Researcher: A tyrosine on a strand of our target, ADP-ribose pyrophosphatase from Cytophagales, lies against the CDR3 loop of a designed nanobody.

The target sequence is MSKVKPGIKKVATICVLKNGDHFLLLKRTKDPNKGLYTPLGGKLDPFETPLNAAIRETWEESGIKVNNMEFRGILTETSPVDYNSVDYNWISYVYLAEIEKKVIKESEEGTLEWIHLNDLIKLPTPKTDIFIYKSLIDGTKFIFNAEYDEDLELQLMINELTEEKLI

The starting nanobody is EVQLLESGGGEVQPGGSLRLSCAASGFTFSNHHMSWYRQAPGKQREWVSVINPAGYGSYAESVKGRFTISRDNAKNTLYLQMSSLRAEDTAVYYCARMNDLRWTSGRYSWGQGTLVTVKP

The predicted pose of the binder on its target:
Amino acid sequence: MSKVKPGIKKVATICVLKNGDHFLLLKRTKDPNKGLYTPLGGKLDPFETPLNAAIRETWEESGIKVNNMEFRGILTETSPVDYNSVDYNWISYVYLAEIEKKVIKESEEGTLEWIHLNDLIKLPTPKTDIFIYKSLIDGTKFIFNAEYDEDLELQLMINELTEEKLI
Amino acid sequence: EVQLLESGGGEVQPGGSLRLSCAASGFTFSNHHMSWYRQAPGKQREWVSVINPAGYGSYAESVKGRFTISRDNAKNTLYLQMSSLRAEDTAVYYCARMNDLRWTSGRYSWGQGTLVTVKP
Repeated sequence: MSKVKPGIKKVATICVLKNGDHFLLLKRTKDPNKGLYTPLGGKLDPFETPLNAAIRETWEESGIKVNNMEFRGILTETSPVDYNSVDYNWISYVYLAEIEKKVIKESEEGTLEWIHLNDLIKLPTPKTDIFIYKSLIDGTKFIFNAEYDEDLELQLMINELTEEKLI
Repeated sequence: EVQLLESGGGEVQPGGSLRLSCAASGFTFSNHHMSWYRQAPGKQREWVSVINPAGYGSYAESVKGRFTISRDNAKNTLYLQMSSLRAEDTAVYYCARMNDLRWTSGRYSWGQGTLVTVKP
């Protein structure tokens, strides 16, 4: 097994697709996070802008081609020094697109489901994502900074734009 | 250190009931999604159920209507009430702290399991 390079900031997109009162979310079907609901998204490819990555990831994971997506904010996730070859060190650009509600193909990453906004609190989600969804619903933009401890437990989350402590 | 200890397994007749418990320590139990998994002899470990911190549960199709997941955050304990048990439910049942990280860098924490045997 190759060693993980510590301290490398990984860059990704988080791509939220919406139709009215529903988000299109991915229910993971494989370990280690089977059953977790997330937006679409993934790492930027080399020489790729965040918007182009969001459009590409949306196509790859859903088969839906969007012409554009609206930038909504940045989520930075960091953990302490990686002593055991596992860290959590991400910056994610968050995008939103309104789309038509279509029959959706399965992806290799999981099953796509239209989730009513009122049901989001009921789902197993990353701890950060409820705050993302609230900002999307409210129509606000954000810069979220999320700090994890050495056990990858989320300890602090602040919206840099408002100084609000969310966690 | 995260510790998960399952109990409540045993032998039961078809149609019977069992209640599994999982005592948790070493983390803030009330902040985590908690899961049950099972592994039948010779098969891959499969997801059974998950419950979020607020107490909303969801289930694999094979157990819907027969199993109920619950939690007691004051006692740091996860439960699985199993009813209408069938032979195909025979497995070692594992309590797990769900990995809730989007980018799959985290780890599940697992218990040692408790054996449930449904007699033929």

Modeller: That is target Tyr88, with each chain numbered sequentially, not by an antibody scheme. All structures and binding changes here are computed predictions, not laboratory measurements. Each variant carries replacements in the binder and is compared with the parent, the best design so far.

Researcher: What does Tyr56→Ser/Asp100→Asn do to binding?

Modeller: It greatly weakens predicted binding. In the parent, CDR2 Tyr56 rests against target Lys122, and CDR3 Asp100 forms a salt bridge with target Lys127. Losing the ring or the charge could be responsible, but the variant has no reliable pose to inspect.

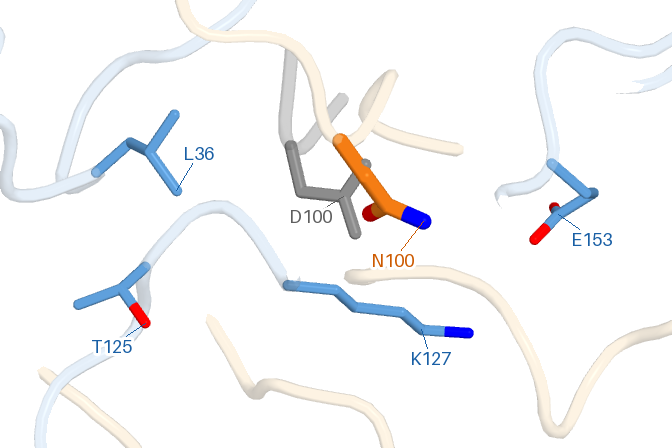
Asp100→Asn near target Lys127 and Glu153, with the old side chain gray, the new one orange and target residues blue. Each close-up shows one of several predicted models, with close polar atoms joined by dashes; a bond that most other predictions lack is treated as absent in the text.

Researcher: Should Tyr56→Glu/Leu101→Asn be considered a gain-of-binding variant?

Modeller: No, a large loss is predicted. The parent's Leu101, in CDR3, nestles against target Tyr88, Tyr148 and Leu152. Both replacements trade hydrophobic surface for polar groups, but their new contacts are uncertain and their effects can't be separated.

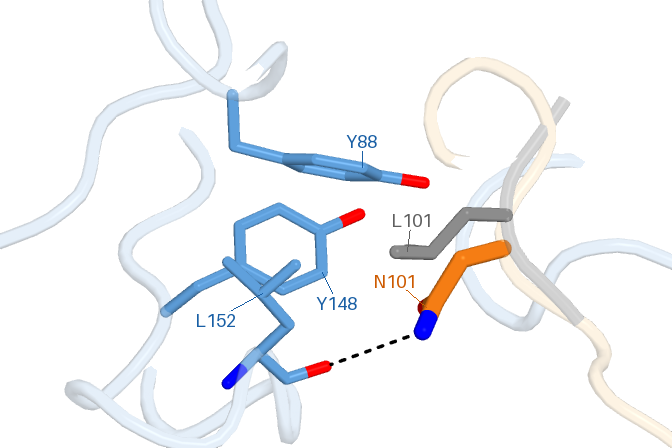
Leu101→Asn beside target Tyr88, Tyr148 and Leu152.

Researcher: Assume Arg97→Tyr/Ser105→Ile is introduced. Is binding predicted to drop?

Modeller: No, it's predicted to stay level, so the parent stays. In CDR3, position 97 loses its salt bridge to target Glu153, but binder Arg107 forms one instead, perhaps compensating. Ile105 only grazes target Tyr88, where the serine sits snugly.

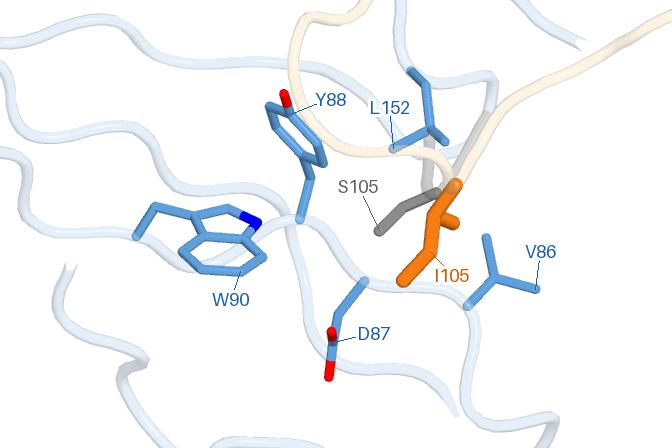
Ser105→Ile near target Asp87, Tyr88 and Leu152.

Researcher: Would Asn52→Trp/Asn99→Trp make the binder better?

Modeller: Probably not; it looks worse. In the parent, CDR2 Asn52 hydrogen-bonds to the target backbone at Ile121 and Lys122, while CDR3 Asn99 touches target Pro32. Tryptophan may be too bulky in one or both places, though the variant can't be positioned with confidence.

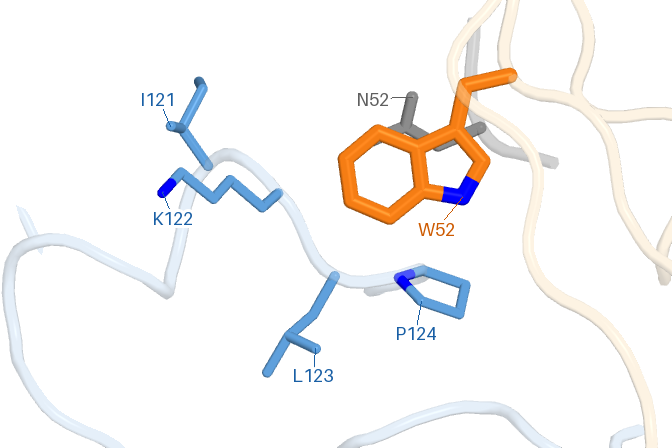
Asn52→Trp beside target Ile121, Lys122 and Pro124.

Researcher: What's the likely effect of Leu101→Tyr/Arg102→Gly?

Modeller: Likely no real change, and it isn't kept. Glycine gives up the salt bridges from CDR3 Arg102 to target Glu77 and Asp129. However, the binder shifts, and Tyr101 reaches target Glu77 and hydrogen-bonds to the target backbone at Tyr88 and Asn89. Gly102 makes a backbone bond with target Asn33. This rearrangement may offset the missing arginine.

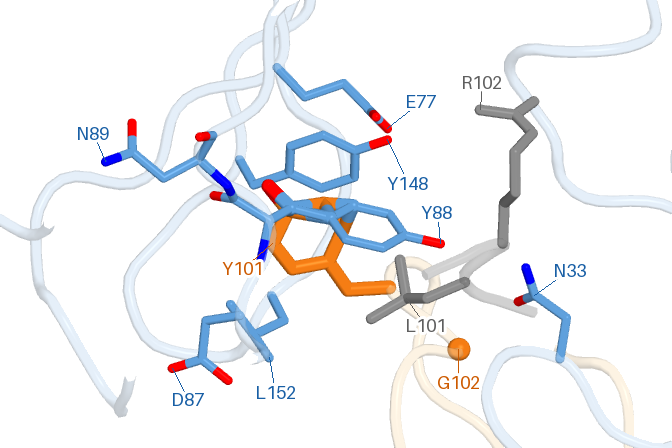
Leu101→Tyr/Arg102→Gly among target Asn33, Glu77, Tyr88 and Asn89.

Researcher: What does His33→Phe/Trp103→Leu do to binding?

Modeller: It weakens predicted binding. CDR3 Trp103 spans target Ala12, Gly41, Gly42, Tyr88 and Trp90, whereas leucine reaches only Trp90. In CDR1, phenylalanine can't make histidine's hydrogen bond to the target's Thr125 backbone. Either the underfilled pocket or the missing bond could explain the drop.

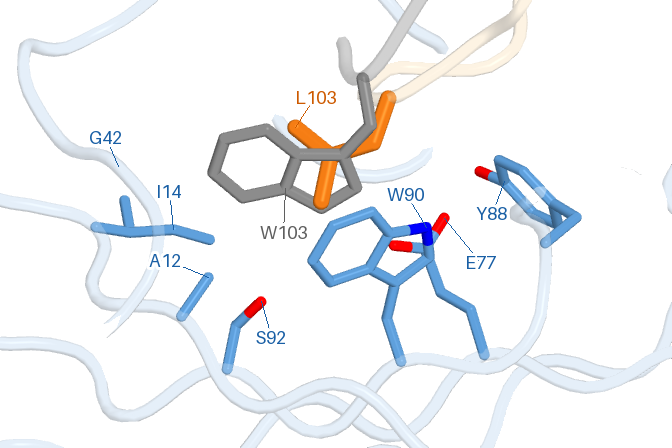
Trp103→Leu with target Ala12, Gly42, Tyr88 and Trp90.

Researcher: Should His33→Tyr/Asn52→Asp count as a gain-of-binding variant?

Modeller: Yes, a large gain is predicted, and it becomes the parent. Tyr33 keeps the hydrogen bond to the target's Thr125 backbone and lies against target Leu36 and Lys127. Asp52 trades asparagine's backbone bonds for contact with target Pro124. Nearby, binder Val50 and Ser58 engage target Gly35, although binder Arg97 loses its salt bridge. A larger ring that still donates a hydrogen bond plausibly suits this spot, but the credit belongs to the pair.

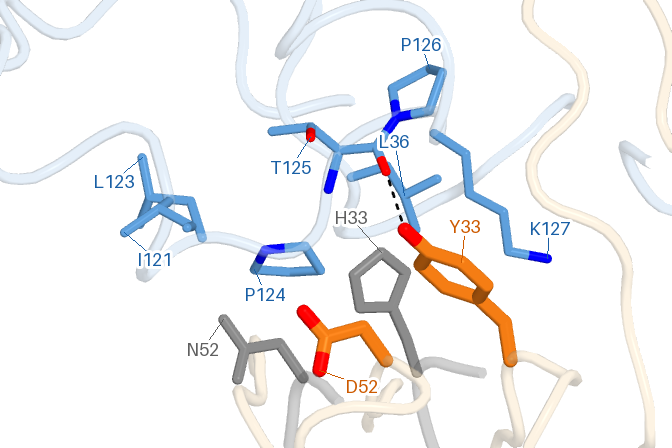
His33→Tyr/Asn52→Asp beside target Leu36, Pro124, Thr125 and Lys127.

Researcher: Suppose His32→Tyr/Leu101→Asn is introduced. Is binding predicted to drop?

Modeller: No, it's predicted to rise, making this the new parent. CDR1 Tyr32 hydrogen-bonds to target Glu153, as histidine does. Asn101 keeps its backbone bond to target Asn33 and its contact with target Tyr88, but leaves target Tyr148 and Leu152. Binder Asp100 gains a bond to the target's Asn33 backbone, while nearing the like charge of target Asp31. These mixed changes don't clearly explain the gain. Since Asn101 is acceptable here, Tyr56→Glu may account for the earlier loss, though the parents differ.

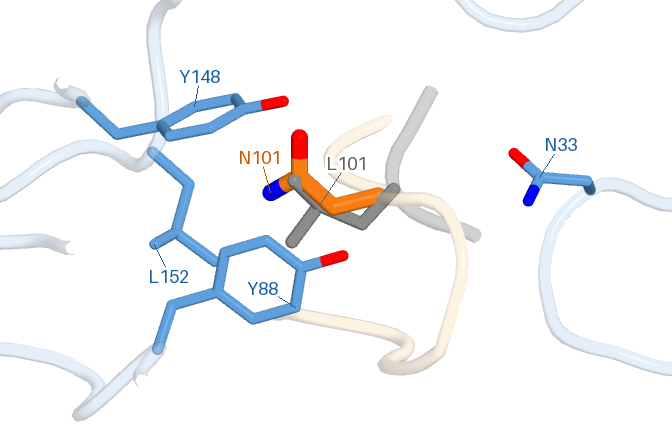
Leu101→Asn with target Asn33, Tyr88, Tyr148 and Leu152.

Researcher: Would Asn99→Ile/Arg102→Ala improve the binder?

Modeller: Probably not; it looks far worse, with no dependable pose. Asn99 only brushes the target in this parent, but Arg102 pairs with target Glu77 and Asp129 and hydrogen-bonds to target Thr128. Leaving that acidic patch without a partner is a plausible cause, although isoleucine may contribute.

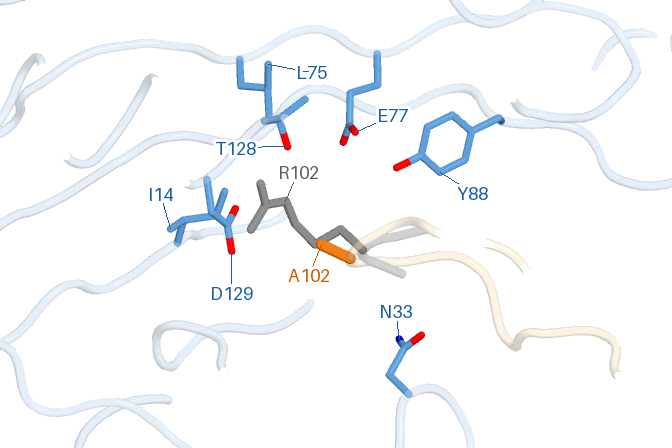
Arg102→Ala near target Glu77, Thr128 and Asp129.

Researcher: What's the likely effect of Tyr33→Trp/Asn101→Pro?

Modeller: Likely a large loss in predicted binding. Tryptophan lacks the hydroxyl that Tyr33 offers the target backbone at Thr125 and Lys127. Proline restricts the loop and removes a backbone NH where Asn101 bonds to target Asn33. Either could hurt, but the new arrangement is unresolved.

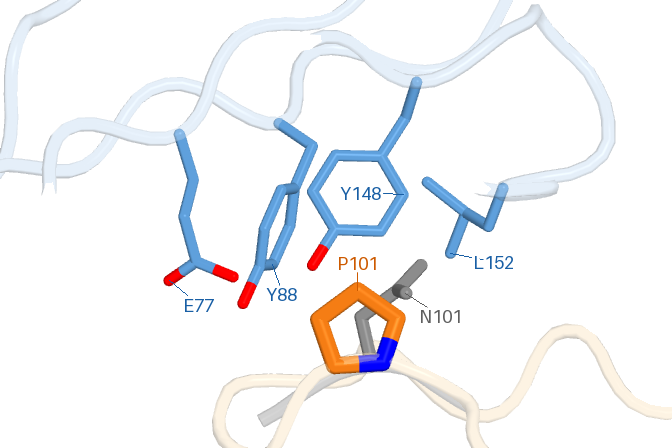
Asn101→Pro near target Glu77, Tyr88, Tyr148 and Leu152.

Researcher: What does Tyr59→Phe/Arg102→Tyr do to binding?

Modeller: It sharply weakens modelled binding, leaving no trustworthy pose. CDR2 Tyr59 bonds to target Lys27 through its backbone, which phenylalanine could also do. Suspicion therefore leans toward the lost positive charge at 102, without isolating it.

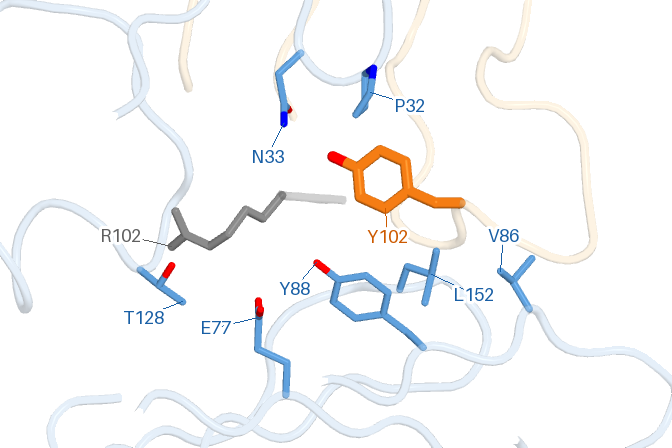
Arg102→Tyr, laid onto the parent's pose, near target Glu77, Tyr88 and Thr128.

Researcher: Should Tyr56→Met/Asp100→Met be considered a gain?

Modeller: No, it's expected to lose binding heavily. The parent's Tyr56 covers target Lys122 and Leu123, and its Asp100 meets target Pro32 and Asn33. Methionine supplies neither a flat ring nor a carboxylate, which may matter, though where either new side chain settles is unclear.

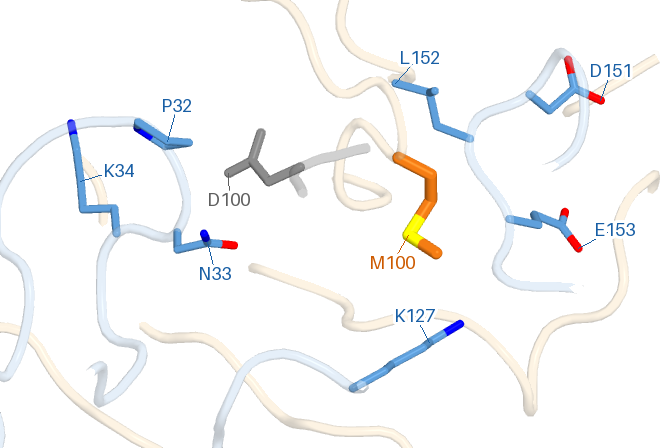
Asp100→Met, overlaid on the parent's pose, near target Pro32, Asn33 and Lys127.

Researcher: Assume Val50→Thr/Arg102→Gln is introduced. Is binding predicted to drop?

Modeller: Yes, it's predicted to drop steeply, and no convincing pose emerges. Threonine puts a hydroxyl where CDR2 Val50 presses against target Gly35 and Leu36. Glutamine can hydrogen-bond but can't replace arginine's salt bridges. Both are possible costs.

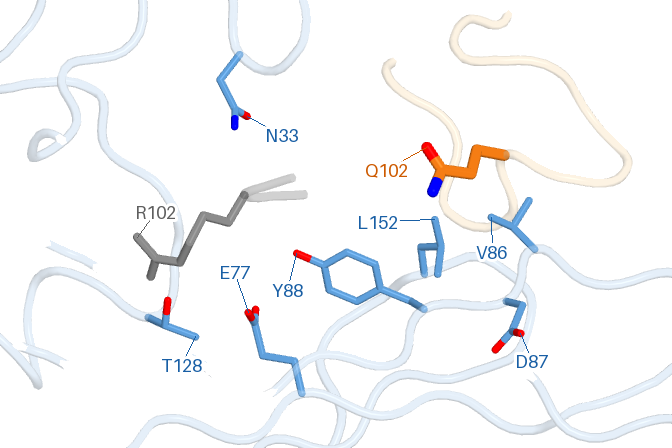
Arg102→Gln, placed on the parent's pose, near target Asn33, Glu77 and Thr128.

Researcher: Would Arg102→Lys/Ser105→Pro make the binder better?

Modeller: Probably not; it looks worse. Lysine keeps the salt bridge to target Asp129 and the contact with target Ile14, but loses the links to target Glu77 and Thr128. Pro105 sits more firmly than serine against target Asp31 and Pro32. Arginine's broad, forked tip may join partners that lysine can't span, though proline could also strain the loop.

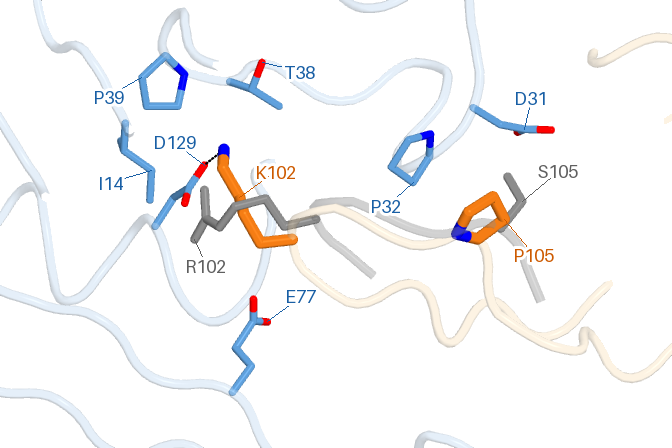
Arg102→Lys/Ser105→Pro with target Ile14, Pro32, Glu77 and Asp129.

Researcher: What's the likely effect of Tyr32→Arg/Tyr33→Phe?

Modeller: Likely no real change, so the parent stands. Arg32 forms a salt bridge with target Glu153 and bonds to the target's Asp151 backbone. Phe33 retains the ring contacts but loses tyrosine's hydrogen bonds. Either the effects cancel or the hydroxyl matters little here.

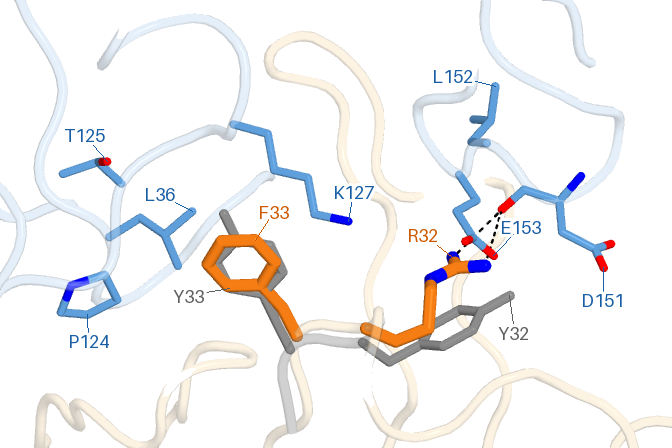
Tyr32→Arg/Tyr33→Phe beside target Leu36, Thr125, Asp151 and Glu153.

Researcher: What does Arg102→Tyr/Thr104→Asn do to binding?

Modeller: It greatly weakens predicted binding, and the placement becomes uncertain. CDR3 Thr104 only skims target Pro32 and Trp90 in the parent. Tyr102 now accompanies a large loss alongside different replacements, supporting the inference that it suits the acidic patch poorly.

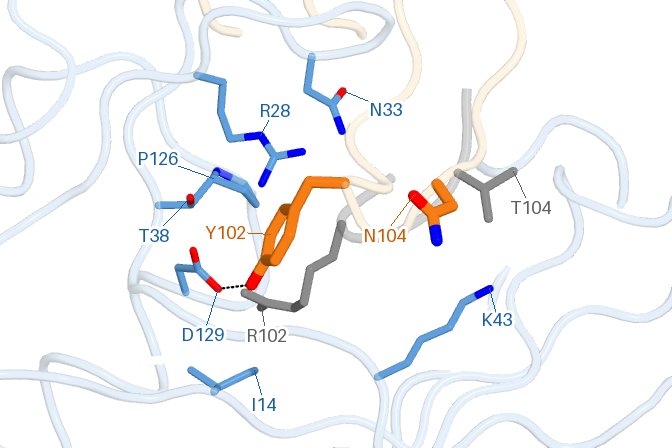
Arg102→Tyr/Thr104→Asn near target Ile14, Asn33, Pro126 and Asp129.

Researcher: Should Tyr32→Arg/Asn101→Tyr be considered a gain-of-binding variant?

Modeller: No, predicted binding is about level, and it isn't carried forward. Arg32 forms salt bridges with target Asp151 and Glu153, and Tyr101 reaches target Glu77, Ser79, Tyr148 and Leu152. Meanwhile, position 101 loses its bond to target Asn33, and binder Tyr33 loses its bond to the target's Lys127 backbone. The gains and losses may balance.

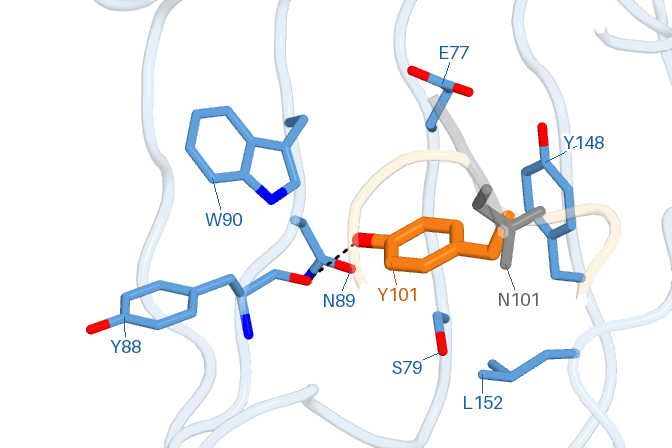
Asn101→Tyr among target Glu77, Ser79, Tyr88, Tyr148 and Leu152.

Researcher: Which design comes out best overall?

Modeller: The one carrying His32→Tyr/His33→Tyr/Asn52→Asp/Leu101→Asn. It is predicted to bind far better than the start, and its interface is modelled with confidence.

Its sequence is EVQLLESGGGEVQPGGSLRLSCAASGFTFSNYYMSWYRQAPGKQREWVSVIDPAGYGSYAESVKGRFTISRDNAKNTLYLQMSSLRAEDTAVYYCARMNDNRWTSGRYSWGQGTLVTVKP

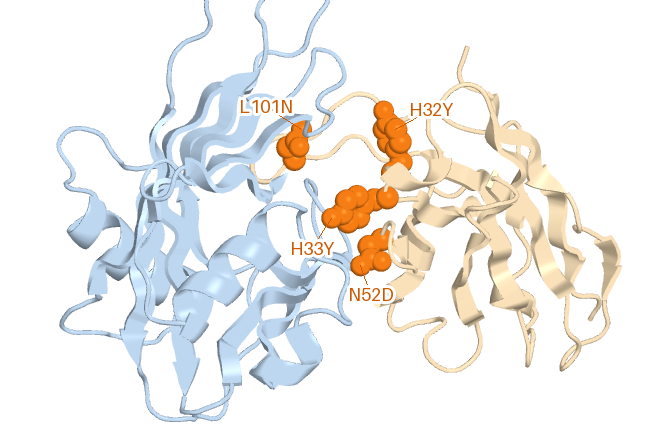
The whole final complex, with the target pale blue, the binder pale orange and side chains that differ from the start as orange spheres.

Researcher: So what does this target want from a binder?

Modeller: In CDR3, the predictions favor arginine at 102, bridging target Glu77 and Asp129, and tryptophan at 103, filling the pocket by target Ala12, Gly41, Gly42 and Trp90. Every variant replacing Arg102 fares worse, except the one pairing glycine with Tyr101 in a shifted pose.

In CDR1 and CDR2, they favor Tyr33 together with Asp52, along the target stretch from Pro124 to Lys127. They also favor keeping Tyr56 against target Lys122, Val50 against target Leu36 and, in CDR3, Asp100 by target Asn33. There is more freedom at binder position 32, where tyrosine or arginine can partner target Glu153, and at 101, where leucine, asparagine and tyrosine each fit in some setting.

They argue against tryptophan at 33, 52 or 99, proline at 101 or 105, and a smaller side chain at 103. Because the replacements all come in pairs, each of these single-position preferences remains an inference.